# Substitutions in a nanobody designed against a Pseudomonas regulator

The starting design is a 116-residue nanobody (VHH), modelled against the helices and adjoining loops of a putative transcriptional regulator from Pseudomonas.

Target sequence: MELRSAFGRVLQWMRVKQKLTQEDFANVSSRTYISTLERGRYVPTIEKLDTIAPVLGVHPVTLLVGSYALKESRSAKDLLAQIAQEAERMGLEAALPELGKSTRQS

Starting design: QLQLVESGGGLVQAGGSLRLSCTASGSGHPMGWFRQGPGKEREFVAYINWKGTGTYYADSVKGRFTISRDNAKNTLYLQMNSLKSEDTAVYYCAAYDYSRGGELVWGKGTRVTVSS

Predicted structure:
């Protein structure tokens, strides 16, 4: 299954499970765009994902975890464990304060 | 900028009831309640979607707690009935801040103490 199709299925499933319609995204996206995503025509940009996910009451990464888990035919729990191990191995927590610094010249 | 103000916490006897409130100001909607008991990690309690059509509860509170919302007031409620000593915790409201790309924002919490 391609990522576009997996994303569309996960998005639709979460929306329907919460008894939301495609029109219930109107404050952040058109219903046509949501329908297009659910049909597997596109994947959203990261920024668009940030605006869509809160309507579902999830972090945008939750949609991605579900999408990749479905695409890869693996459990979401197993995928999350891999992500946590990689973040630790790469030292992500130590890097975040440095990455968050703006220009120091005033 | 989204800000959350919780209220309604207090001391109550086991078997009693409390109603917590969380009012959001700014661009966003409160969506859920979490709690942190003494010496424990913060845990999920209840969720309601912005439309009020979908709700979810932790197993430990199902049938005793009811989440609801009043969108005209941008306010989230948690009705807590049949309270037990293990419900003793600081209760936190959570919301998505749409002006910050959906960043999750936490309130400062309201303390609930259930005495025997």
């Amino acid at each position: 299954m391609e990522l576009r199709s997996a994303f569309g299925r996960v998005l639709q499933w979460m929306r329907v499970k919460q008894k939301l319609t495609q029109e219930d995204f109107a404050n952040v996206s058109s219903r046509t765009y949501i329908s297009t995503l659910e049909r597997g025509r596109y994947v959203p940009t990261i920024e668009k994902l940030d605006t869509i996910a809160p309507v579902l009451g999830v972090h945008p990464v939750t949609l991605l975890v579900g999408s990749y888990a479905l695409k890869e035919s693996r459990s979401a729990k197993d995928l999350l464990a891999q992500i946590a191990q990689e973040a630790e191995r790469m030292g992500l927590e130590a890097a975040l304060p440095e990455l968050g610094k703006s220009t120091r010249q005033s | 900028q989204l800000q959350l103000v919780e209220s309604g916490g207090g001391l109550v006897q086991a078997g009693g009831s409390l109603r917590l409130s969380c009012t959001a100001s700014g661009s966003g909607h409160p969506m859920g309640w979490f709690r942190q008991g003494p010496g424990k990690e913060r845990e999920f309690v209840a969720y309601i979607n912005w439309k009020g059509t979908g709700t979810y509860y932790a197993d430990s509170v199902k049938g005793r707690f009811t989440i609801s919302r009043d969108n005209a007031k941008n306010t989230l409620y948690l009705q807590m009935n049949s309270l037990k000593s293990e419900d003793t915790a600081v209760y936190y409201c959570a919301a998505y801040d749409y002006s910050r790309g959906g960043e999750l924002v936490w309130g400062k919490g309201t303390r609930v103490t259930v005495s025997s």

All structures and changes in binding described here come from computation, not from experiment. Residues are numbered sequentially along each chain, without an antibody numbering scheme.

The binder spans two stretches of the target. At the first, binder N49 and T53 hydrogen bond to the backbone around target Q18, while binder K51 lies against target L20 and forms a salt bridge with D24. At the second, binder Y96 and Y98 rest on target P54, and Y96 extends along the loop from G57 to H59. Two aromatic side chains link the stretches: binder Y47 touches target Q18, L56 and G57, and binder W50 touches target D24 and V55.

Each mutant is made from, and compared with, the best design so far, called the working design.

## G102->E

When introduced into this binder, G102->E is predicted to impair binding severely. Binder G102 only grazes target D50 and P54, and the mutant cannot be placed reliably on the target. Glutamate adds bulk and a negative charge near that aspartate, so crowding or repulsion may be responsible.

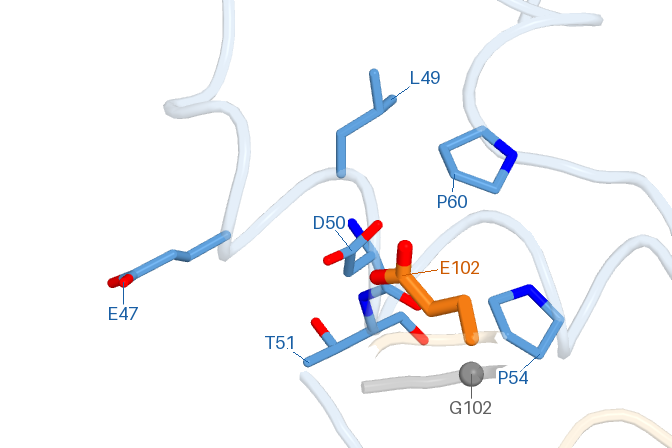
G102->E laid onto the working design's pose near target D50 and P54, with the old side chain gray, the new one orange and target residues blue. Each close-up shows one of several predicted models, with close polar atoms joined by dashes; some don't hold up in repeat predictions, and the text doesn't count them.

## N49->Q

The short version for N49->Q: likely much worse binding. Binder N49 hydrogen bonds to the backbone of target Q18, whereas the mutant has no dependable pose. Glutamine keeps the amide but adds a methylene group, which probably carries it past its partner.

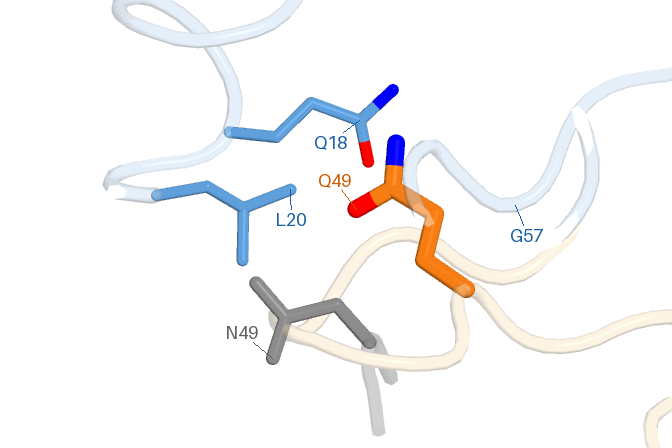
N49->Q beside target Q18, L20 and G57.

## W50->Y/K51->N

W50->Y/K51->N renders the binder far less potent in prediction. Binder W50 and K51 both lie against target D24, and without them no convincing complex emerges. Asparagine is short and neutral, so it cannot preserve the salt bridge, though the smaller ring at position 50 may also contribute.

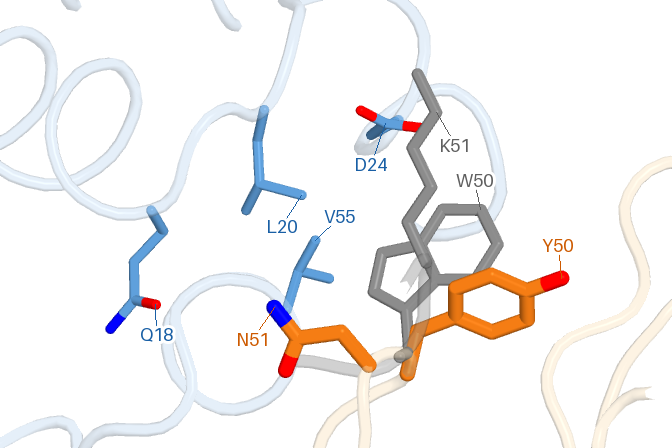
W50->Y/K51->N with target Q18, L20, D24 and V55.

## Y47->E/Y56->D/G101->K

With Y47->E/Y56->D/G101->K, the binder is expected to hold the target far less firmly. Binder Y47 hydrogen bonds to target Q18 and the L56 backbone, binder Y56 has no lasting contact, and binder G101 brushes target D50. The mutant's placement is uncertain, and removing two rings while adding three charges leaves no single cause identifiable.

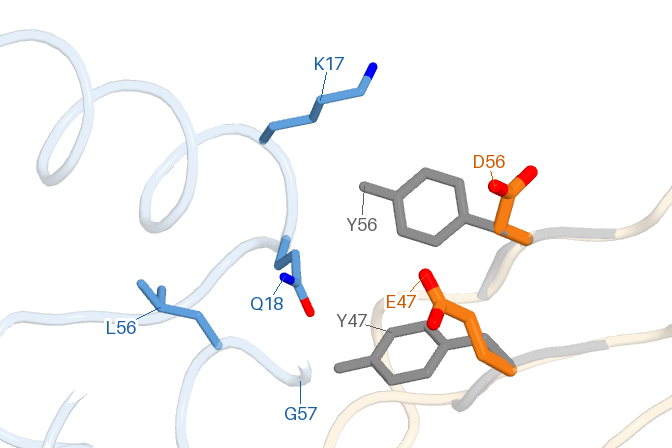
Y47->E/Y56->D laid onto the working design's pose near target K17, Q18, L56 and G57.

## Y56->E

Introduced alone, Y56->E greatly impairs predicted binding. Binder Y56 makes no persistent contact and the mutant has no reliable pose, so contacts do not explain the loss. The ring may help support the binder's own structure.

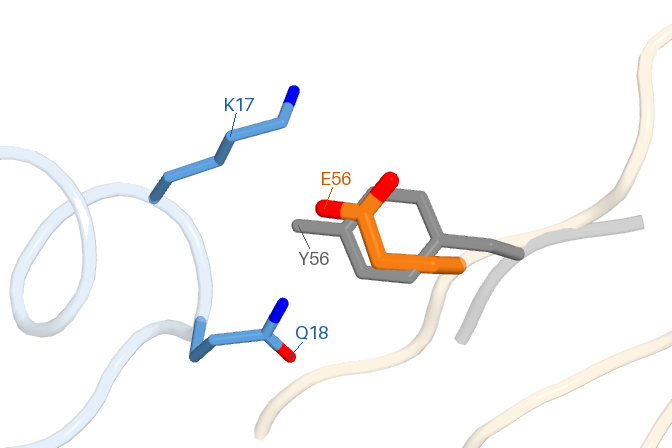
Y56->E near target K17 and Q18.

## G101->Y

In brief, G101->Y gives better predicted binding. Where glycine scarcely reaches target D50, the tyrosine lies against it. Binder P30 also gains contact with target G57, and binder Y98 with target V55, suggesting that the ring fills spare room and helps the binder settle. This mutant becomes the working design.

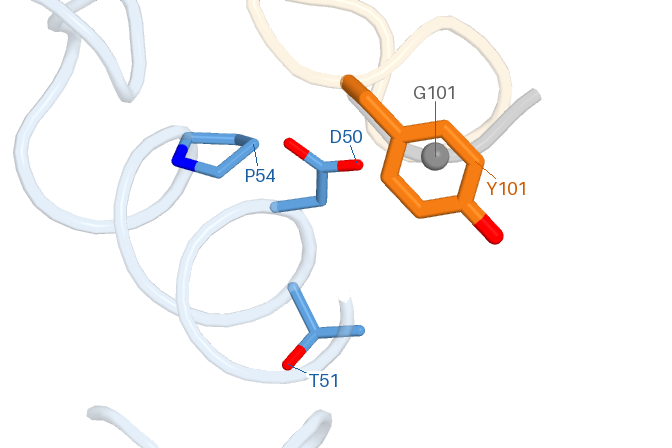
G101->Y beside target D50, T51 and P54.

## W50->H

W50->H is predicted to render the binder more potent. In the working design, binder W50 rests only on target D24. Histidine keeps that contact, adds target L20 and hydrogen bonds to the D24 backbone. A compact polar ring seems to suit this partly hydrophobic, partly charged surface, and H50 is carried forward with Y101.

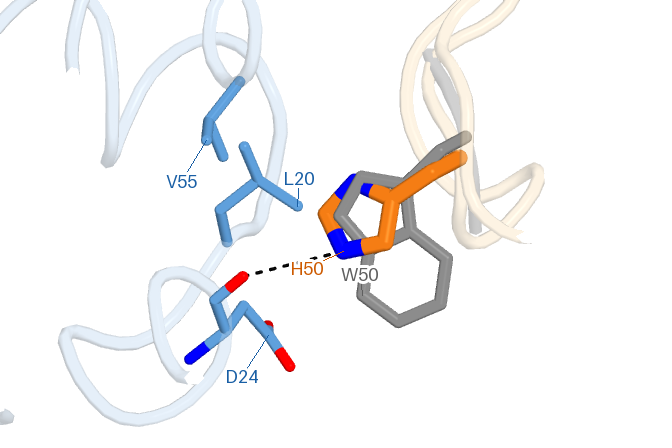
W50->H with target L20, D24 and V55.

## N49->Q/Y101->A

With N49->Q/Y101->A, the modelled hold on the target is far weaker. The substitutions alter the side chain bonded to the target Q18 backbone and remove the ring on target D50, leaving no trustworthy pose. Since N49->Q was already damaging alone, the cost of alanine cannot be separated out.

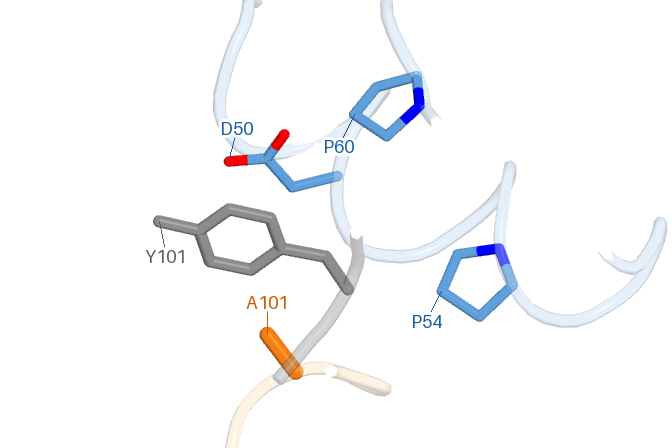
Y101->A laid onto the working design's pose near target D50, P54 and P60.

## T53->E/Y96->A

In this binder, T53->E/Y96->A sharply impairs computed binding. Binder T53 hydrogen bonds to the backbone of target Q18 and K19. Binder Y96 covers target P54, G57 and V58, and at this stage bonds to the G57 backbone. The mutant finds no well-defined position, plausibly because alanine cannot replace the ring, glutamate cannot copy threonine's geometry, or both.

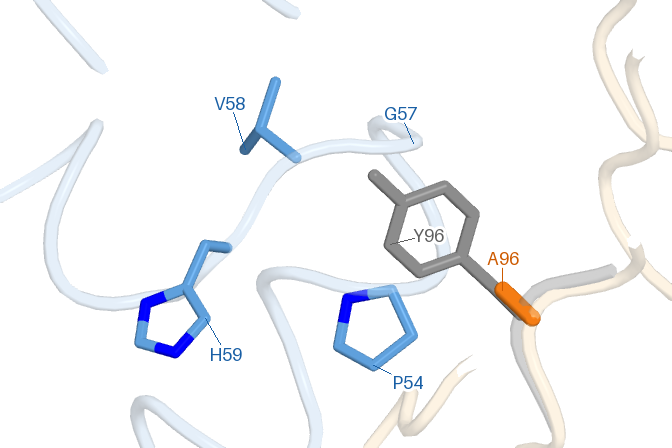
Y96->A facing target P54, G57, V58 and H59.

## P30->Q

For P30->Q, the prediction is much worse binding. Binder P30 sits against target V55 and G57, but the mutant cannot be positioned with any certainty. Proline offers a compact nonpolar surface and restrains its loop, and a flexible, polar glutamine may forfeit both benefits.

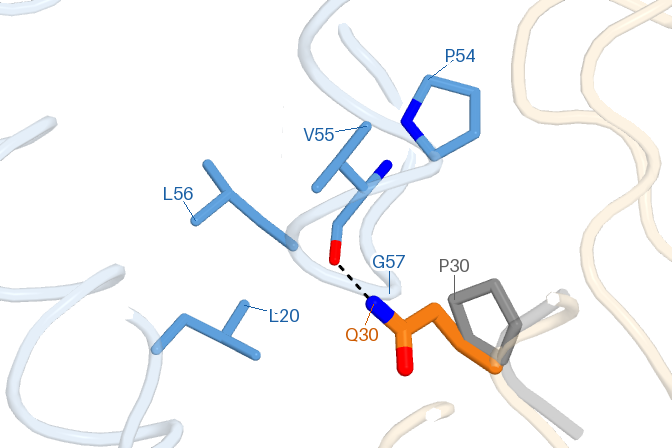
P30->Q near target L20, V55 and G57.

## G28->K

G28->K leaves the binder neither more nor less potent in prediction. Glycine skims target N27, and lysine finds no lasting partner. Binder H50 loses its bond to the target D24 backbone and binder Y98 leaves target N27, without evident cost. The working design is unchanged.

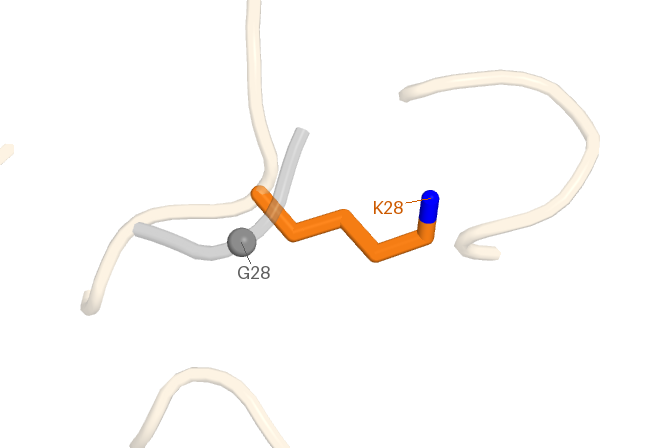
G28->K, with no target residue close enough to be drawn.

## T53->P

With T53->P, the binder is expected to hold the target less firmly. Proline touches target K19 but loses threonine's hydrogen bonds to the Q18 and K19 backbone. It has neither a hydroxyl nor a backbone NH to donate, and packing alone apparently does not compensate.

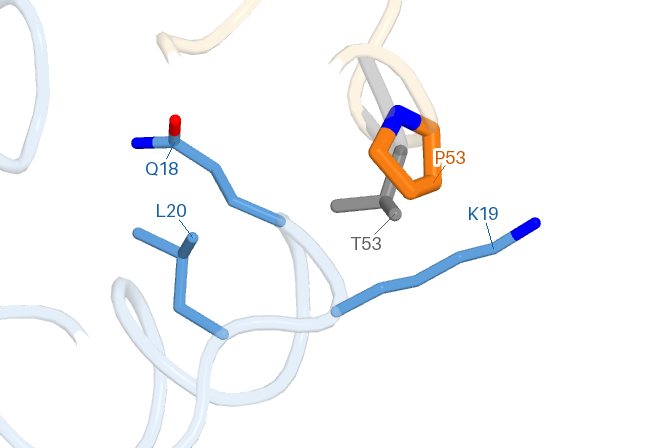
T53->P beside target Q18, K19 and L20.

## G102->S

When introduced into the working design, G102->S impairs predicted binding. Glycine now lightly touches target H59 and P60, whereas serine presses on P60 and hydrogen bonds to target D50. Meanwhile, binder Y96 loses its bond to the target G57 backbone. Even a small side chain here may shift the loop, so a new hydrogen bond need not be a net gain.

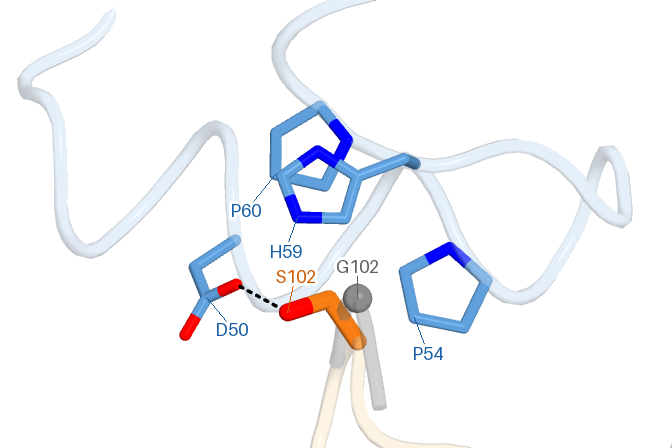
G102->S with target D50, P54, H59 and P60.

## T53->Q/Y101->R

The short version for T53->Q/Y101->R: likely worse binding. Glutamine only brushes target Q18 and K19, giving up threonine's backbone hydrogen bonds. Arginine lies against target D50, as tyrosine does, but shows no salt bridge despite its opposite charge. The lost bonds are a plausible cause, although either substitution could contribute.

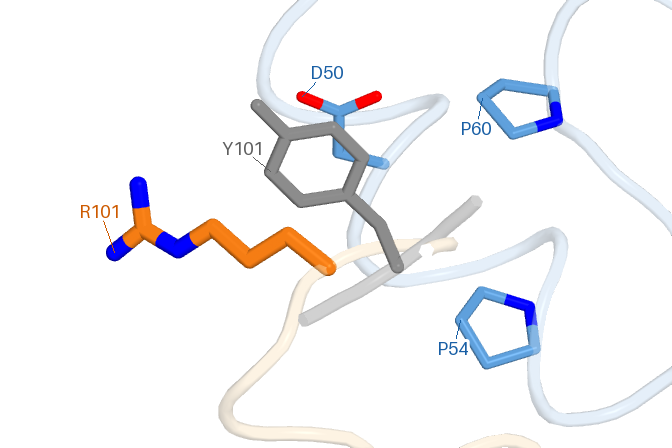
Y101->R near target D50, P54 and P60.

## N49->Q/T53->E/Y96->H

N49->Q/T53->E/Y96->H is computed to render the binder far less potent. All three original residues hydrogen bond to the target backbone, N49 and T53 around target Q18 and Y96 at target G57. No credible pose remains. N49->Q might suffice to explain this, so the mutant says little about histidine at position 96.

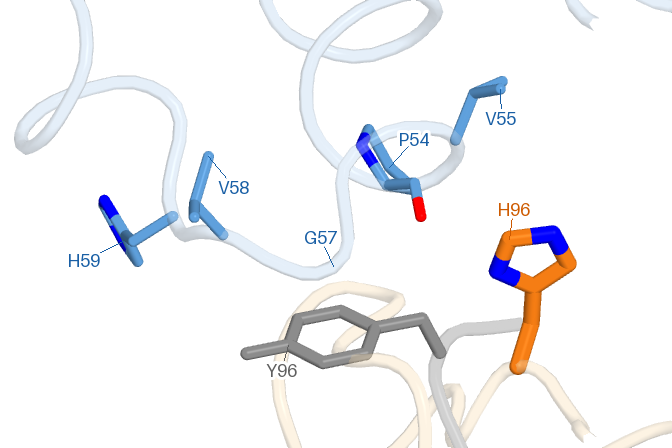
Y96->H facing target P54, G57 and V58.

## G54->A/R100->K

With G54->A/R100->K, the binder is predicted to hold the target more firmly. Binder A54 rests on target Q18, which glycine hardly reaches, while neither residue at binder position 100 makes a sustained contact. Binder Y56 gains contact with target K17, although binder Y47 stops packing against target Q18 and binder T53 loses its bond to the target K19 backbone. The added methyl group is the more obvious explanation, but it is not tested alone. Both substitutions join the working design.

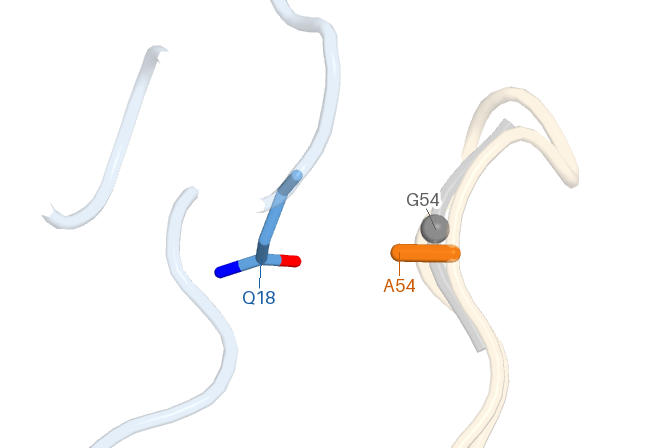
G54->A beside target Q18.

## G28->K/H29->Y/Y47->F

Introduced together, G28->K/H29->Y/Y47->F improve predicted binding. Binder K28 and Y29 have no consistent target partner. Binder F47 stays on target G57 but, lacking a hydroxyl, gives up the bonds to target Q18 and the L56 backbone. Binder H50 also loses its bond to the target D24 backbone. These contacts do not account for the gain. All three substitutions are carried forward.

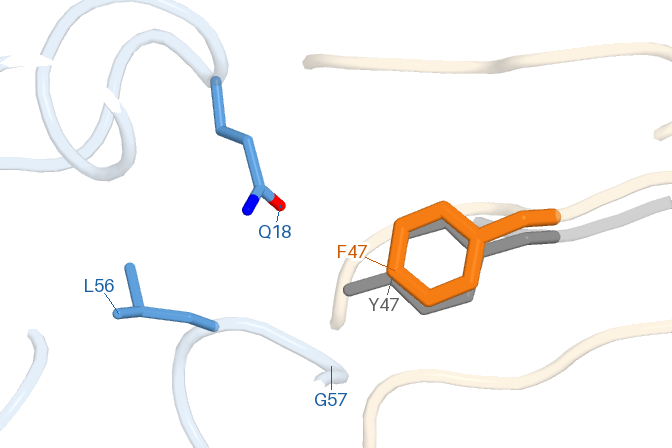
Y47->F with target Q18, L56 and G57.

## F47->Y/H50->W

In short, F47->Y/H50->W gives worse predicted binding. Binder Y47 recovers its bonds to target Q18 and the L56 backbone, and binder W50 bonds to the target D24 backbone but lacks histidine's contact with L20. That packing may matter more than the added bonds, consistent with the earlier W50->H result, though the two reversions are not separated. Neither is kept.

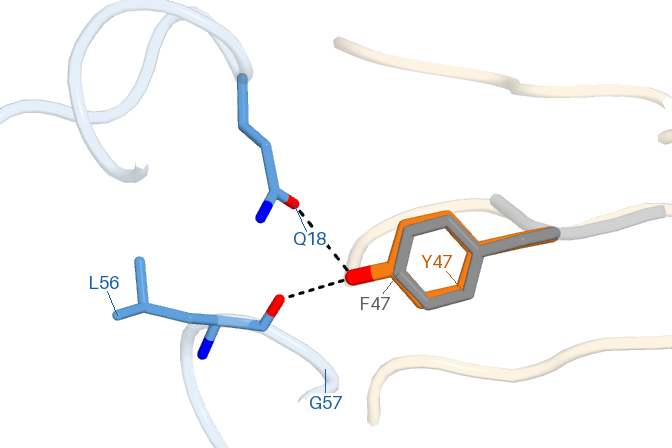
F47->Y with target Q18, L56 and G57.

## The resulting design

The best design overall carries G28->K/H29->Y/Y47->F/W50->H/G54->A/R100->K/G101->Y. Its predicted binding is far better than that of the starting design, and its interface is modelled with confidence.

Final sequence: QLQLVESGGGLVQAGGSLRLSCTASGSKYPMGWFRQGPGKEREFVAFINHKGTATYYADSVKGRFTISRDNAKNTLYLQMNSLKSEDTAVYYCAAYDYSKYGELVWGKGTRVTVSS

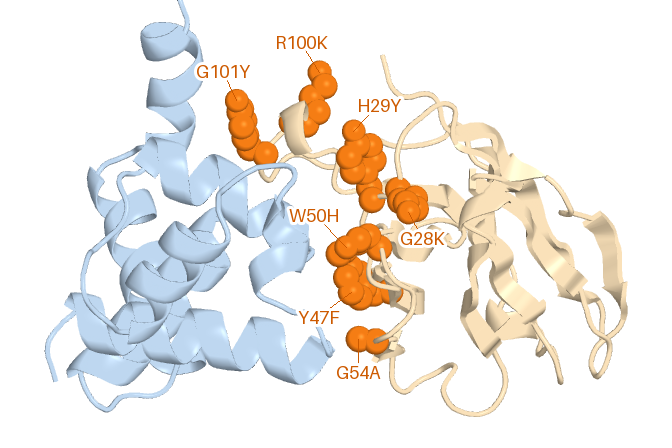
The whole final complex, with the target pale blue, the binder pale orange and side chains that differ from the start as orange spheres.

## What this target wants from a binder

Along target K17 to D24, the predictions favor short polar side chains that reach the backbone, as binder N49 and T53 do at target Q18. They prefer histidine to tryptophan at binder position 50, against target L20 and D24, with binder K51 supplying the salt bridge. Binder A54 and Y56 add packing on target Q18 and K17, respectively.

Along target D50 to V58, the predictions favor rings. Binder P30 and F47 meet target G57, binder Y96 and Y98 surround target P54, and binder Y101 covers target D50 and T51. Y98 also reaches target N27 and V28.

The predictions argue against glutamine at binder positions 30 and 49, proline at 53, glutamate at 56, and replacing G102 with serine or glutamate. Replacing binder K51 or Y96 also looks risky, although that evidence comes only from combined substitutions. Overall, they favor keeping the backbone bonds at target Q18 and adding close packing, while extra hydrogen bonds elsewhere offer no assurance of better predicted binding.